Substitutions in a minibinder against a bacterial thioesterase

The target is a thioesterase from a Planctomycetaceae bacterium.

Target sequence: MRWTVELSSPSRFPPMRATLKVGATAEVEFVVAPEHVIPFSDHQMPAVLSTPQLIAFLEQAARTAMEEVLDEDERTVGVQVDVQHLAATPLGSRVLCRARVIHVQGRQATFQIEAHDSHERVARGVHRRQVIRVGRFAEQVRRKLPDVN

Starting binder: SEEFSEEEKEFLEKLEDLLEVFKEIVEEAEPDDDDILERIAGLMIRTMEEYVEEHDISDEVYEKFEEFKEKVRELMEEYEERREERRRRRRQ

A model of the two together, with the target as the first chain:
């Protein structure tokens, strides 16, 4: 999280390349697959979507919402996730994740996120993403590797 | 349309966009969404408060921000009234 602290002065960095509008929305749909389910060892338990995987797809929706405003050397990374997983969804079911921009400041955007299966809403929450420059971000991460030479 | 700076025009447009999005979120909200609605409203208001504190804005723009906060409060009240009506029907 050190790279997020360095953005405490928003006037020092340019805003995003294009205007990300409050209200902009993106959706991601997936089918619950075996790699997505809670790894129960109890055969009495049904195969259901795990919370970590649901969160990953919710992040993907938010990332998709930001893609059109990024320069070629920019990406986004998640910096906050606050999600309530409201209901279980079985293996083989479709899930729709939606992210809607509710706040933009400098190089950060905050999203209202939700997920639905074919029966009900299964998740709700708030998610924040930070725009990063690939070169600077990669250099910061590389410094944590054992052999930087 | 107004004798506002470019920064003030952008601020006022953002207030309108936030209000429209919040209205949509409130219309879609479920009865148990009071906590997340309060959180979203707080995020929207706090961000705009920080702008007002950091910039030298006109009294007219400040009044528009106060109106925005009042409209957000009104939407929360409408949500609460809808929640209370649903609870009364369920008890009948």
């Amino acid at each position: 999280m050190r790279w997020t602290v360095e953005l405490s002065s928003p006037s020092r960095f340019p805003p995003m390349r294009a205007t990300l509008k409050v209200g902009a929305t993106a959706e991601v749909e997936f089918v619950v697959a075996p790699e997505h389910v809670i790894p129960f060892s109890d055969h009495q338990m049904p195969a259901v979507l795990s919370t970590p995987q649901l969160i990953a797809f919710l992040e993907q929706a938010a990332r998709t919402a930001m893609e059109e405003v990024l320069d070629e050397d920019e990406r986004t990374v998640g910096v906050q996730v606050d999600v309530q997983h409201l209901a279980a969804t079985p293996l083989g079911s479709r899930v729709l994740c939606r992210a809607r921009v509710i706040h933009v400041q400098g190089r950060q955007a905050t999203f209202q996120i939700e997920a639905h299966d074919s029966h009900e809403r299964v998740a709700r929450g708030v998610h924040r993403r930070q725009v990063i420059r690939v070169g600077r971000f990669a250099e910061q991460v590389r410094r944590k590797l054992p052999d930087v030479n | 349309s107004e004798e506002f700076s470019e920064e003030e025009k952008e601020f006022l447009e953002k207030l309108e966009d936030l209000l429209e999005v919040f209205k949509e979120i409130v219309e879609e909200a479920e009865p148990d969404d009071d906590d997340i609605l309060e959180r979203i409203a707080g995020l929207m208001i706090r961000t705009m408060e920080e702008y007002v504190e950091e910039h030298d804005i006109s009294d007219e723009v400040y009044e528009k921000f106060e109106e925005f906060k009042e409209k957000v409060r009104e939407l929360m009240e409408e949500y609460e009234e809808r929640r209370e009506e649903r609870r009364r029907r369920r008890r009948q």

All structures and binding outcomes here were computed, not measured.

The first design changed binder leucine 18 to isoleucine and glutamate 28 to threonine, both in helix 1. Leu18 had packed against target Val22, and Glu28 had formed a salt bridge with target Arg100. The pair was predicted to destabilize binding relative to the starting design, which remained the reference. Ile18 still met Val22, but Thr28 made no steady contact. Losing the charge pair probably mattered, although binder Asp32 gained one with target Arg124.

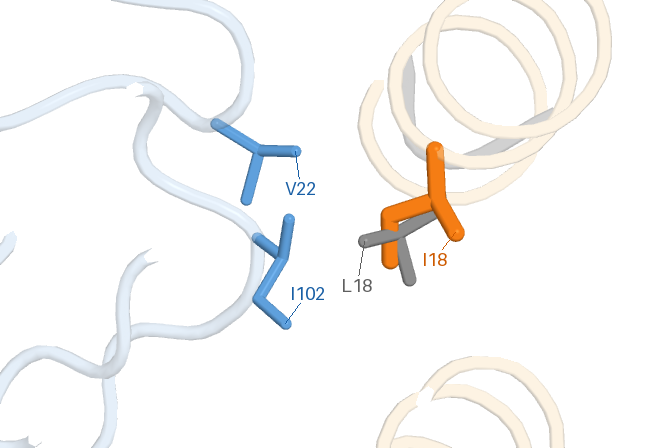
Leucine 18 to isoleucine near target Val22 and Ile102, with the old side chain gray, the new one orange and target residues blue. Each close-up shows one of several predicted models, with close polar atoms joined by dashes; only those that persist from model to model count as bonds in the text.

The second design changed aspartate 17 to tyrosine and isoleucine 36 to lysine. Asp17 had grazed target Val22, while Ile36, in helix 2, had rested on target Gly125 and Val126. The model suggested far looser binding than the reference and could not place the binder reliably. A charge on that nonpolar patch may have been costly, though the bulky tyrosine could also have interfered.

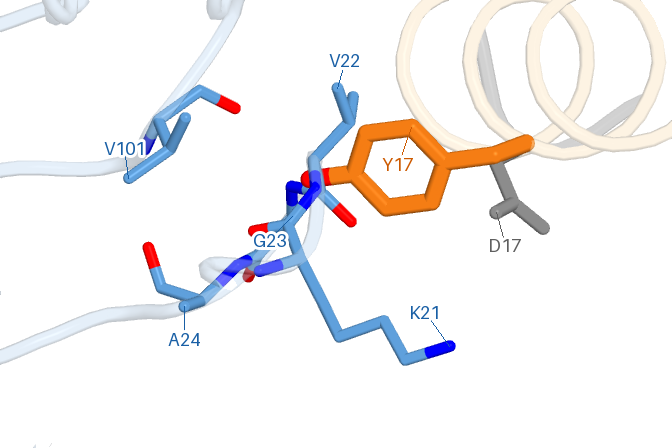
Aspartate 17 to tyrosine, overlaid on the reference pose, near target Lys21, Val22 and Val101.

Next came glutamate 13 to aspartate and isoleucine 25 to methionine, in helix 1. Glu13 had brushed target Lys21, and Ile25 had packed against target Arg100 and Gln112. Introducing both sharply decreased predicted affinity. Asp13 had no steady partner, Met25 kept only Gln112, and binder Met44 lost target Ile102. Compact, branched isoleucine may have seated the helices better than flexible methionine.

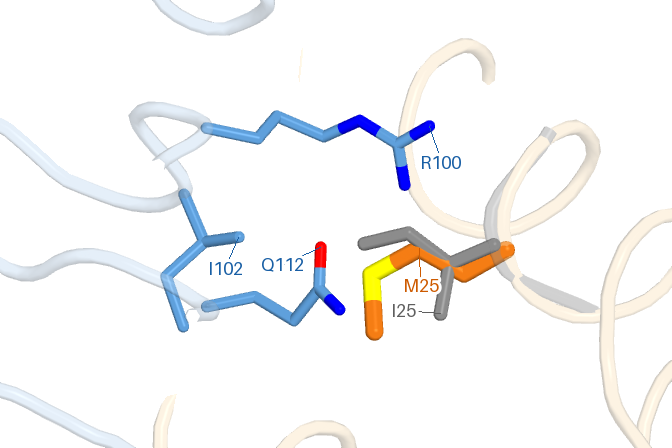
Isoleucine 25 to methionine near target Arg100, Ile102 and Gln112.

The fourth design changed glutamate 30 to valine and isoleucine 40 to valine. Glu30, in the loop between helices 1 and 2, had lain against target Arg121, and Ile40, in helix 2, against target Ile102 and Gln112. This was a large predicted setback, with no dependable binding pose. Removing an acid beside an arginine and shortening a packing side chain could each have contributed.

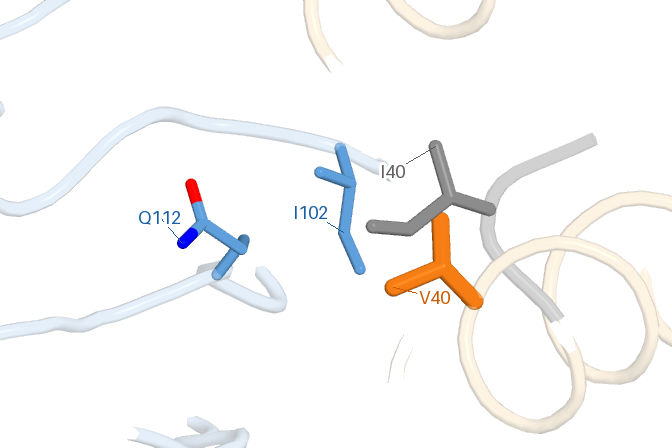
Isoleucine 40 to valine near target Ile102 and Gln112.

The fifth design changed glutamate 30 to aspartate and methionine 44 to alanine. These had touched target Arg121 and Ile102, respectively. Checked computationally, it looked like a major downgrade, again without a reliable pose. Aspartate preserved the charge but had less reach, and alanine probably left Ile102 poorly covered.

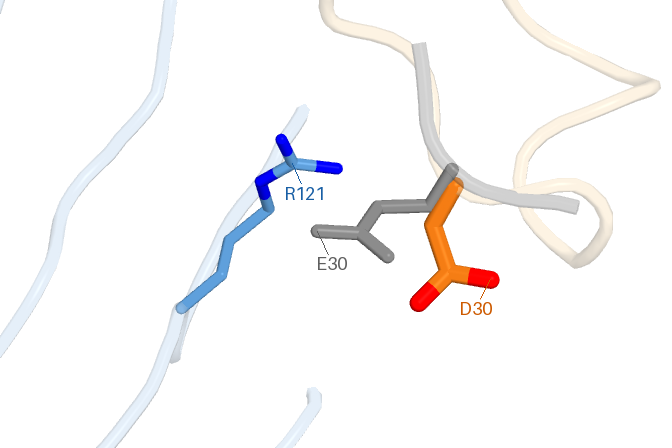
Glutamate 30 to aspartate near target Arg121.

Glutamate 30 to tryptophan was then paired with arginine 39 to lysine. Glu30 had leaned on target Arg121, while Arg39, in helix 2, had both packed and formed a salt bridge with target Asp82. The predicted effect was destabilizing. Trp30 still lay against Arg121. Lys39 kept the salt bridge, but its packing shifted to target Val126. The loop may have missed its acid, or arginine's broad tip may have suited Asp82 better.

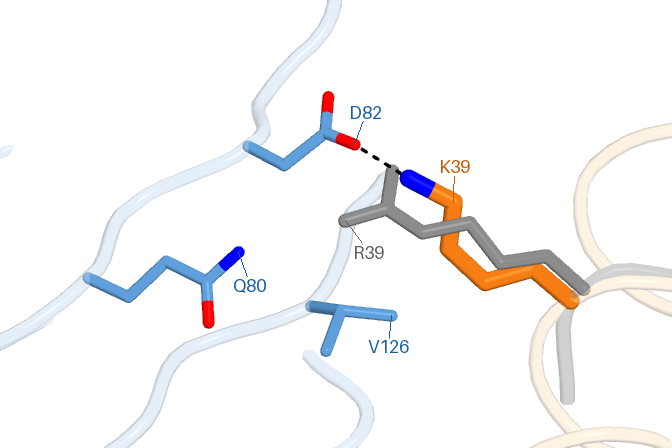
Arginine 39 to lysine near target Gln80, Asp82 and Val126.

The seventh design changed valine 21 to threonine, in helix 1, and threonine 47 to glycine, in helix 2. Val21 had packed against target Val22, and Thr47 had touched and hydrogen-bonded to target His103. The binder was predicted to be tighter and became the reference, carrying both substitutions forward. Thr21 reached target Val22, Gly23 and Arg100, and binder Asp17 settled against Val22. Gly47 only skimmed target His103 and Gln105. Threonine, shaped like valine but more polar, may have suited this mixed surface, although neither substitution was tested alone.

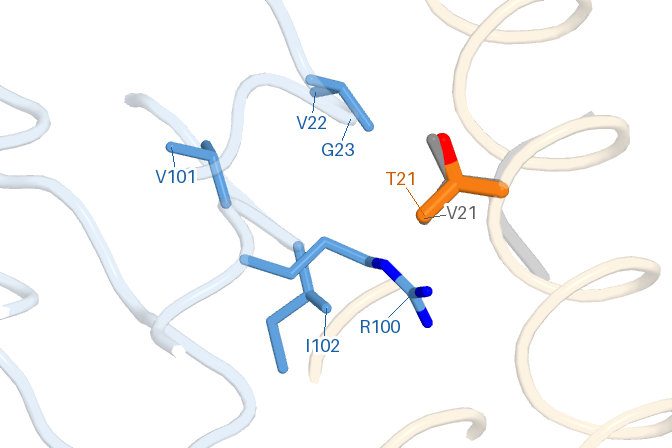
Valine 21 to threonine near target Val22, Gly23 and Arg100.

The eighth design changed glutamate 28 to isoleucine and isoleucine 36 to phenylalanine. In the new reference, Glu28 bridged to target Arg98 and Arg100, and Ile36 rested on target Arg124 and Gly125. Introducing the pair decreased predicted affinity. Ile28 made only glancing contacts, while Phe36 added target Gln112. Binder Glu24 and Asp32 gained salt bridges, but Asp35 lost its own and Thr21 left target Val22. As with threonine, an uncharged residue at 28 probably served the arginines poorly.

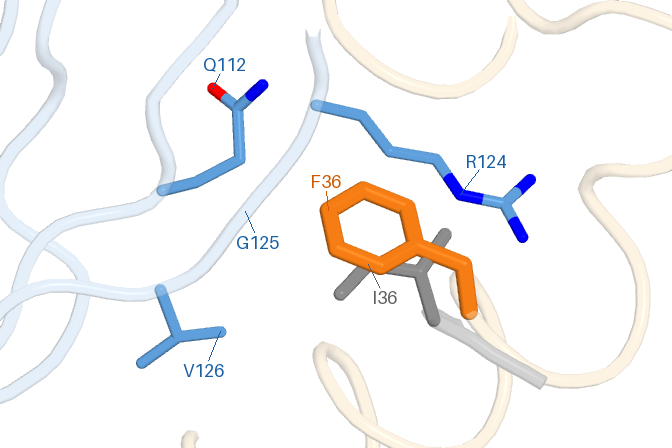
Isoleucine 36 to phenylalanine near target Gln112, Arg124, Gly125 and Val126.

The ninth design changed aspartate 32 to tyrosine and aspartate 33 to glutamine, both in the loop. Asp32 had a salt bridge to target Arg121 and a backbone hydrogen bond to target Arg124. Asp33 had paired with both arginines, despite lying near the like-charged target Glu114. The result was a severe predicted setback that left the pose uncertain. Any relief of repulsion was probably outweighed by removing two acids from this basic patch.

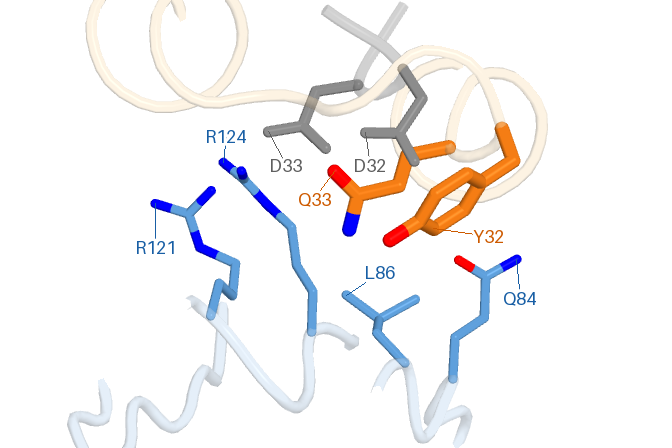
Aspartate 32 to tyrosine and aspartate 33 to glutamine near target Arg121 and Arg124.

Glutamate 28 to proline came next, with aspartate 35 to glycine. Glu28 had paired with target Arg98 and Arg100, and Asp35, early in helix 2, with target Arg124. In the model this looked like a steep downgrade, and no convincing complex emerged. Both substitutions removed charge partners, and proline and glycine also tend to weaken helices.

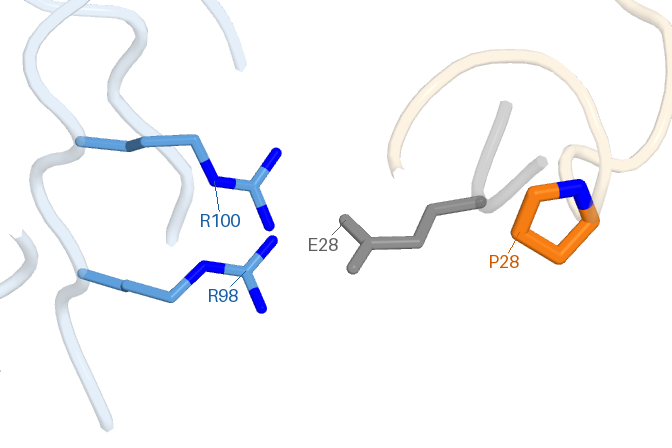
Glutamate 28 to proline, overlaid on the reference pose, near target Arg98 and Arg100.

The eleventh design changed threonine 21 to glutamate and glutamate 50 to lysine. Thr21 had contacted target Val22, Gly23 and Arg100, while Glu50, in helix 2, had grazed target Gln105. The pair was predicted to be strongly destabilizing. Yet Glu21 kept Val22 and Gly23 and formed a salt bridge with Arg100, and Lys50 still grazed Gln105. The contacts did not explain the loss.

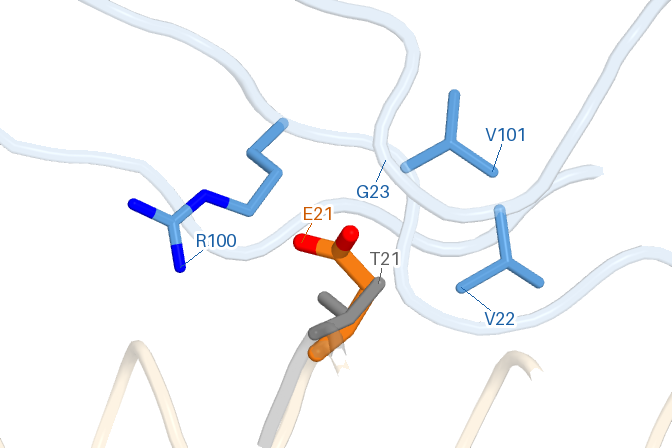
Threonine 21 to glutamate near target Val22, Gly23 and Arg100.

The twelfth design changed lysine 14 to glutamine and leucine 43 to isoleucine. Lys14, in helix 1, had hydrogen-bonded to the backbone of target Val104. Leu43, in helix 2, had only lightly touched target Ile102, His103, Thr110 and Val126. The binder was expected to be tighter, so both substitutions passed into a new reference. Gln14 gave up the hydrogen bond, but Ile43 packed against Ile102, His103 and Thr110. Branching nearer the backbone may have fitted these strands better, though the glutamine's share was unknown.

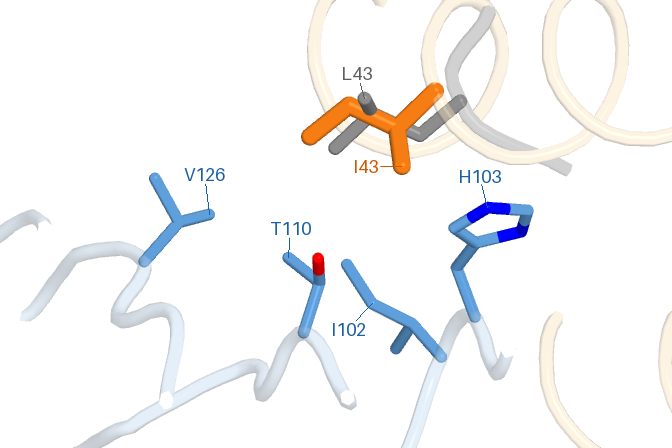
Leucine 43 to isoleucine near target Ile102, His103, Thr110 and Val126.

Leucine 18 to glycine was then combined with glutamate 63 to glutamine. Leu18 had packed against target Val22, whereas Glu63, in helix 3, had no steady target contact. Predicted affinity was essentially unchanged, and the reference stayed. Gly18 scarcely reached Val22, and Gln63 remained uninvolved. New links from binder Glu13 to target Lys21, and from binder Thr21 to the backbone of target Gly23, may have offset the lost packing.

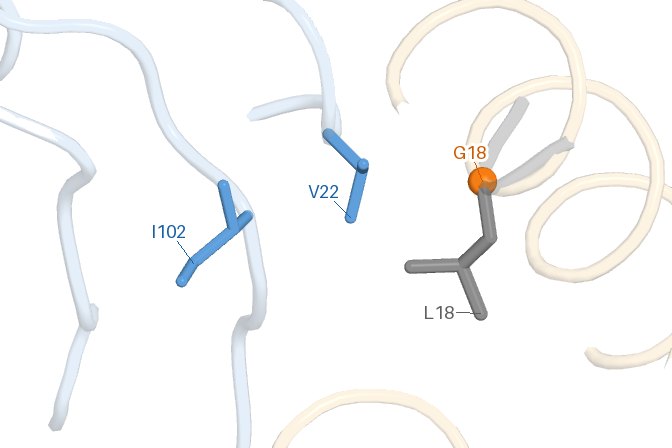
Leucine 18 to glycine near target Val22 and Ile102.

The fourteenth design changed tyrosine 51 to leucine, in helix 2, and methionine 76 to phenylalanine, in helix 3. Neither original residue had steadily touched the target. The change was predicted to be neutral and was not kept. Phe76 stayed out of contact, while Leu51 packed against target Gln105, apparently too peripheral a contact to help.

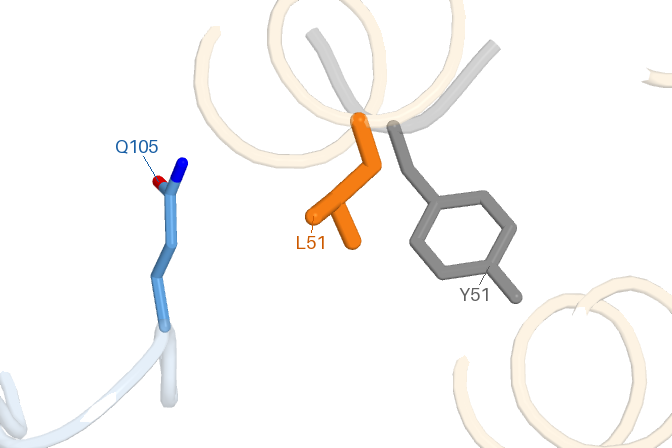
Tyrosine 51 to leucine near target Gln105.

The fifteenth design changed leucine 18 to glycine and isoleucine 36 to leucine. Leu18 had rested on target Val22, and Ile36 on target Arg124 and Gly125. Checked computationally, this looked like a wash, and the reference stood. Gly18 again made little contact, with binder Glu13 pairing with target Lys21. Leu36 kept both partners, suggesting that a similarly sized aliphatic side chain sufficed.

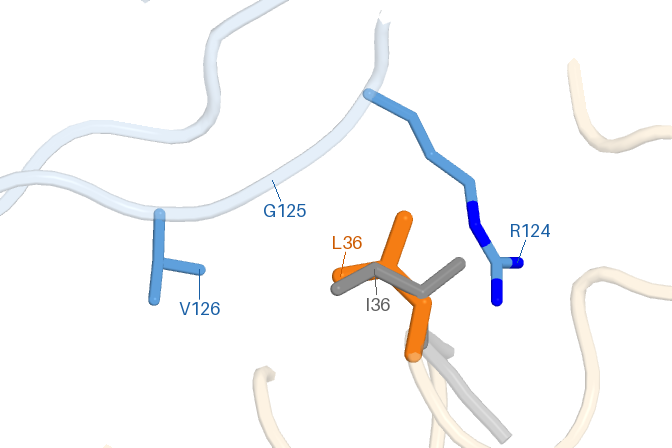
Isoleucine 36 to leucine near target Arg124, Gly125 and Val126.

The best design overall was the twelfth, carrying lysine 14 to glutamine, valine 21 to threonine, leucine 43 to isoleucine and threonine 47 to glycine. It had a confidently modelled interface and was predicted to bind far better than the start.

Final binder: SEEFSEEEKEFLEQLEDLLETFKEIVEEAEPDDDDILERIAGIMIRGMEEYVEEHDISDEVYEKFEEFKEKVRELMEEYEERREERRRRRRQ

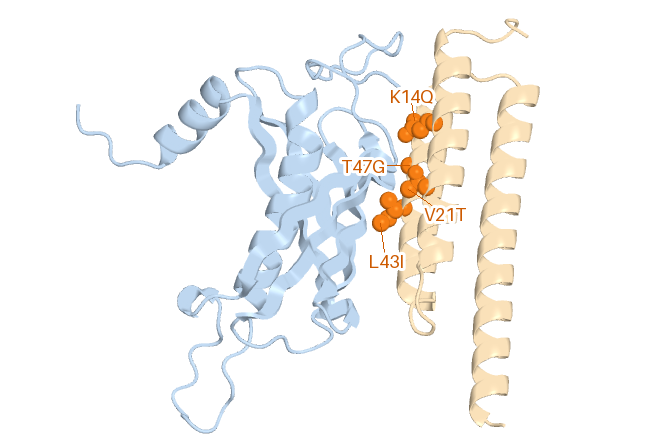
The final complex, with the target pale blue, the binder pale orange and side chains that differ from the start as orange spheres.

Because substitutions came in pairs, the lessons for single positions were inferences. The predictions favored an acidic stretch facing the target's arginines: binder Glu28 against Arg98 and Arg100, and Glu30, Asp32, Asp33 and Asp35 against Arg121 and Arg124. Binder Arg39 supplied the opposite charge for target Asp82.

They also favored nonpolar packing across the target's strands, with binder Ile25, Ile40, Ile43 and Met44 covering the area around target Ile102 and Gln112, and isoleucine or leucine at binder position 36. Threonine at binder position 21 suited the patch around target Val22, while the side chains of binder Leu18 and Thr47 appeared dispensable. The changes to avoid, by these predictions, were removing the acids, shrinking binder residues 40 or 44, and placing charge at 21 or 36.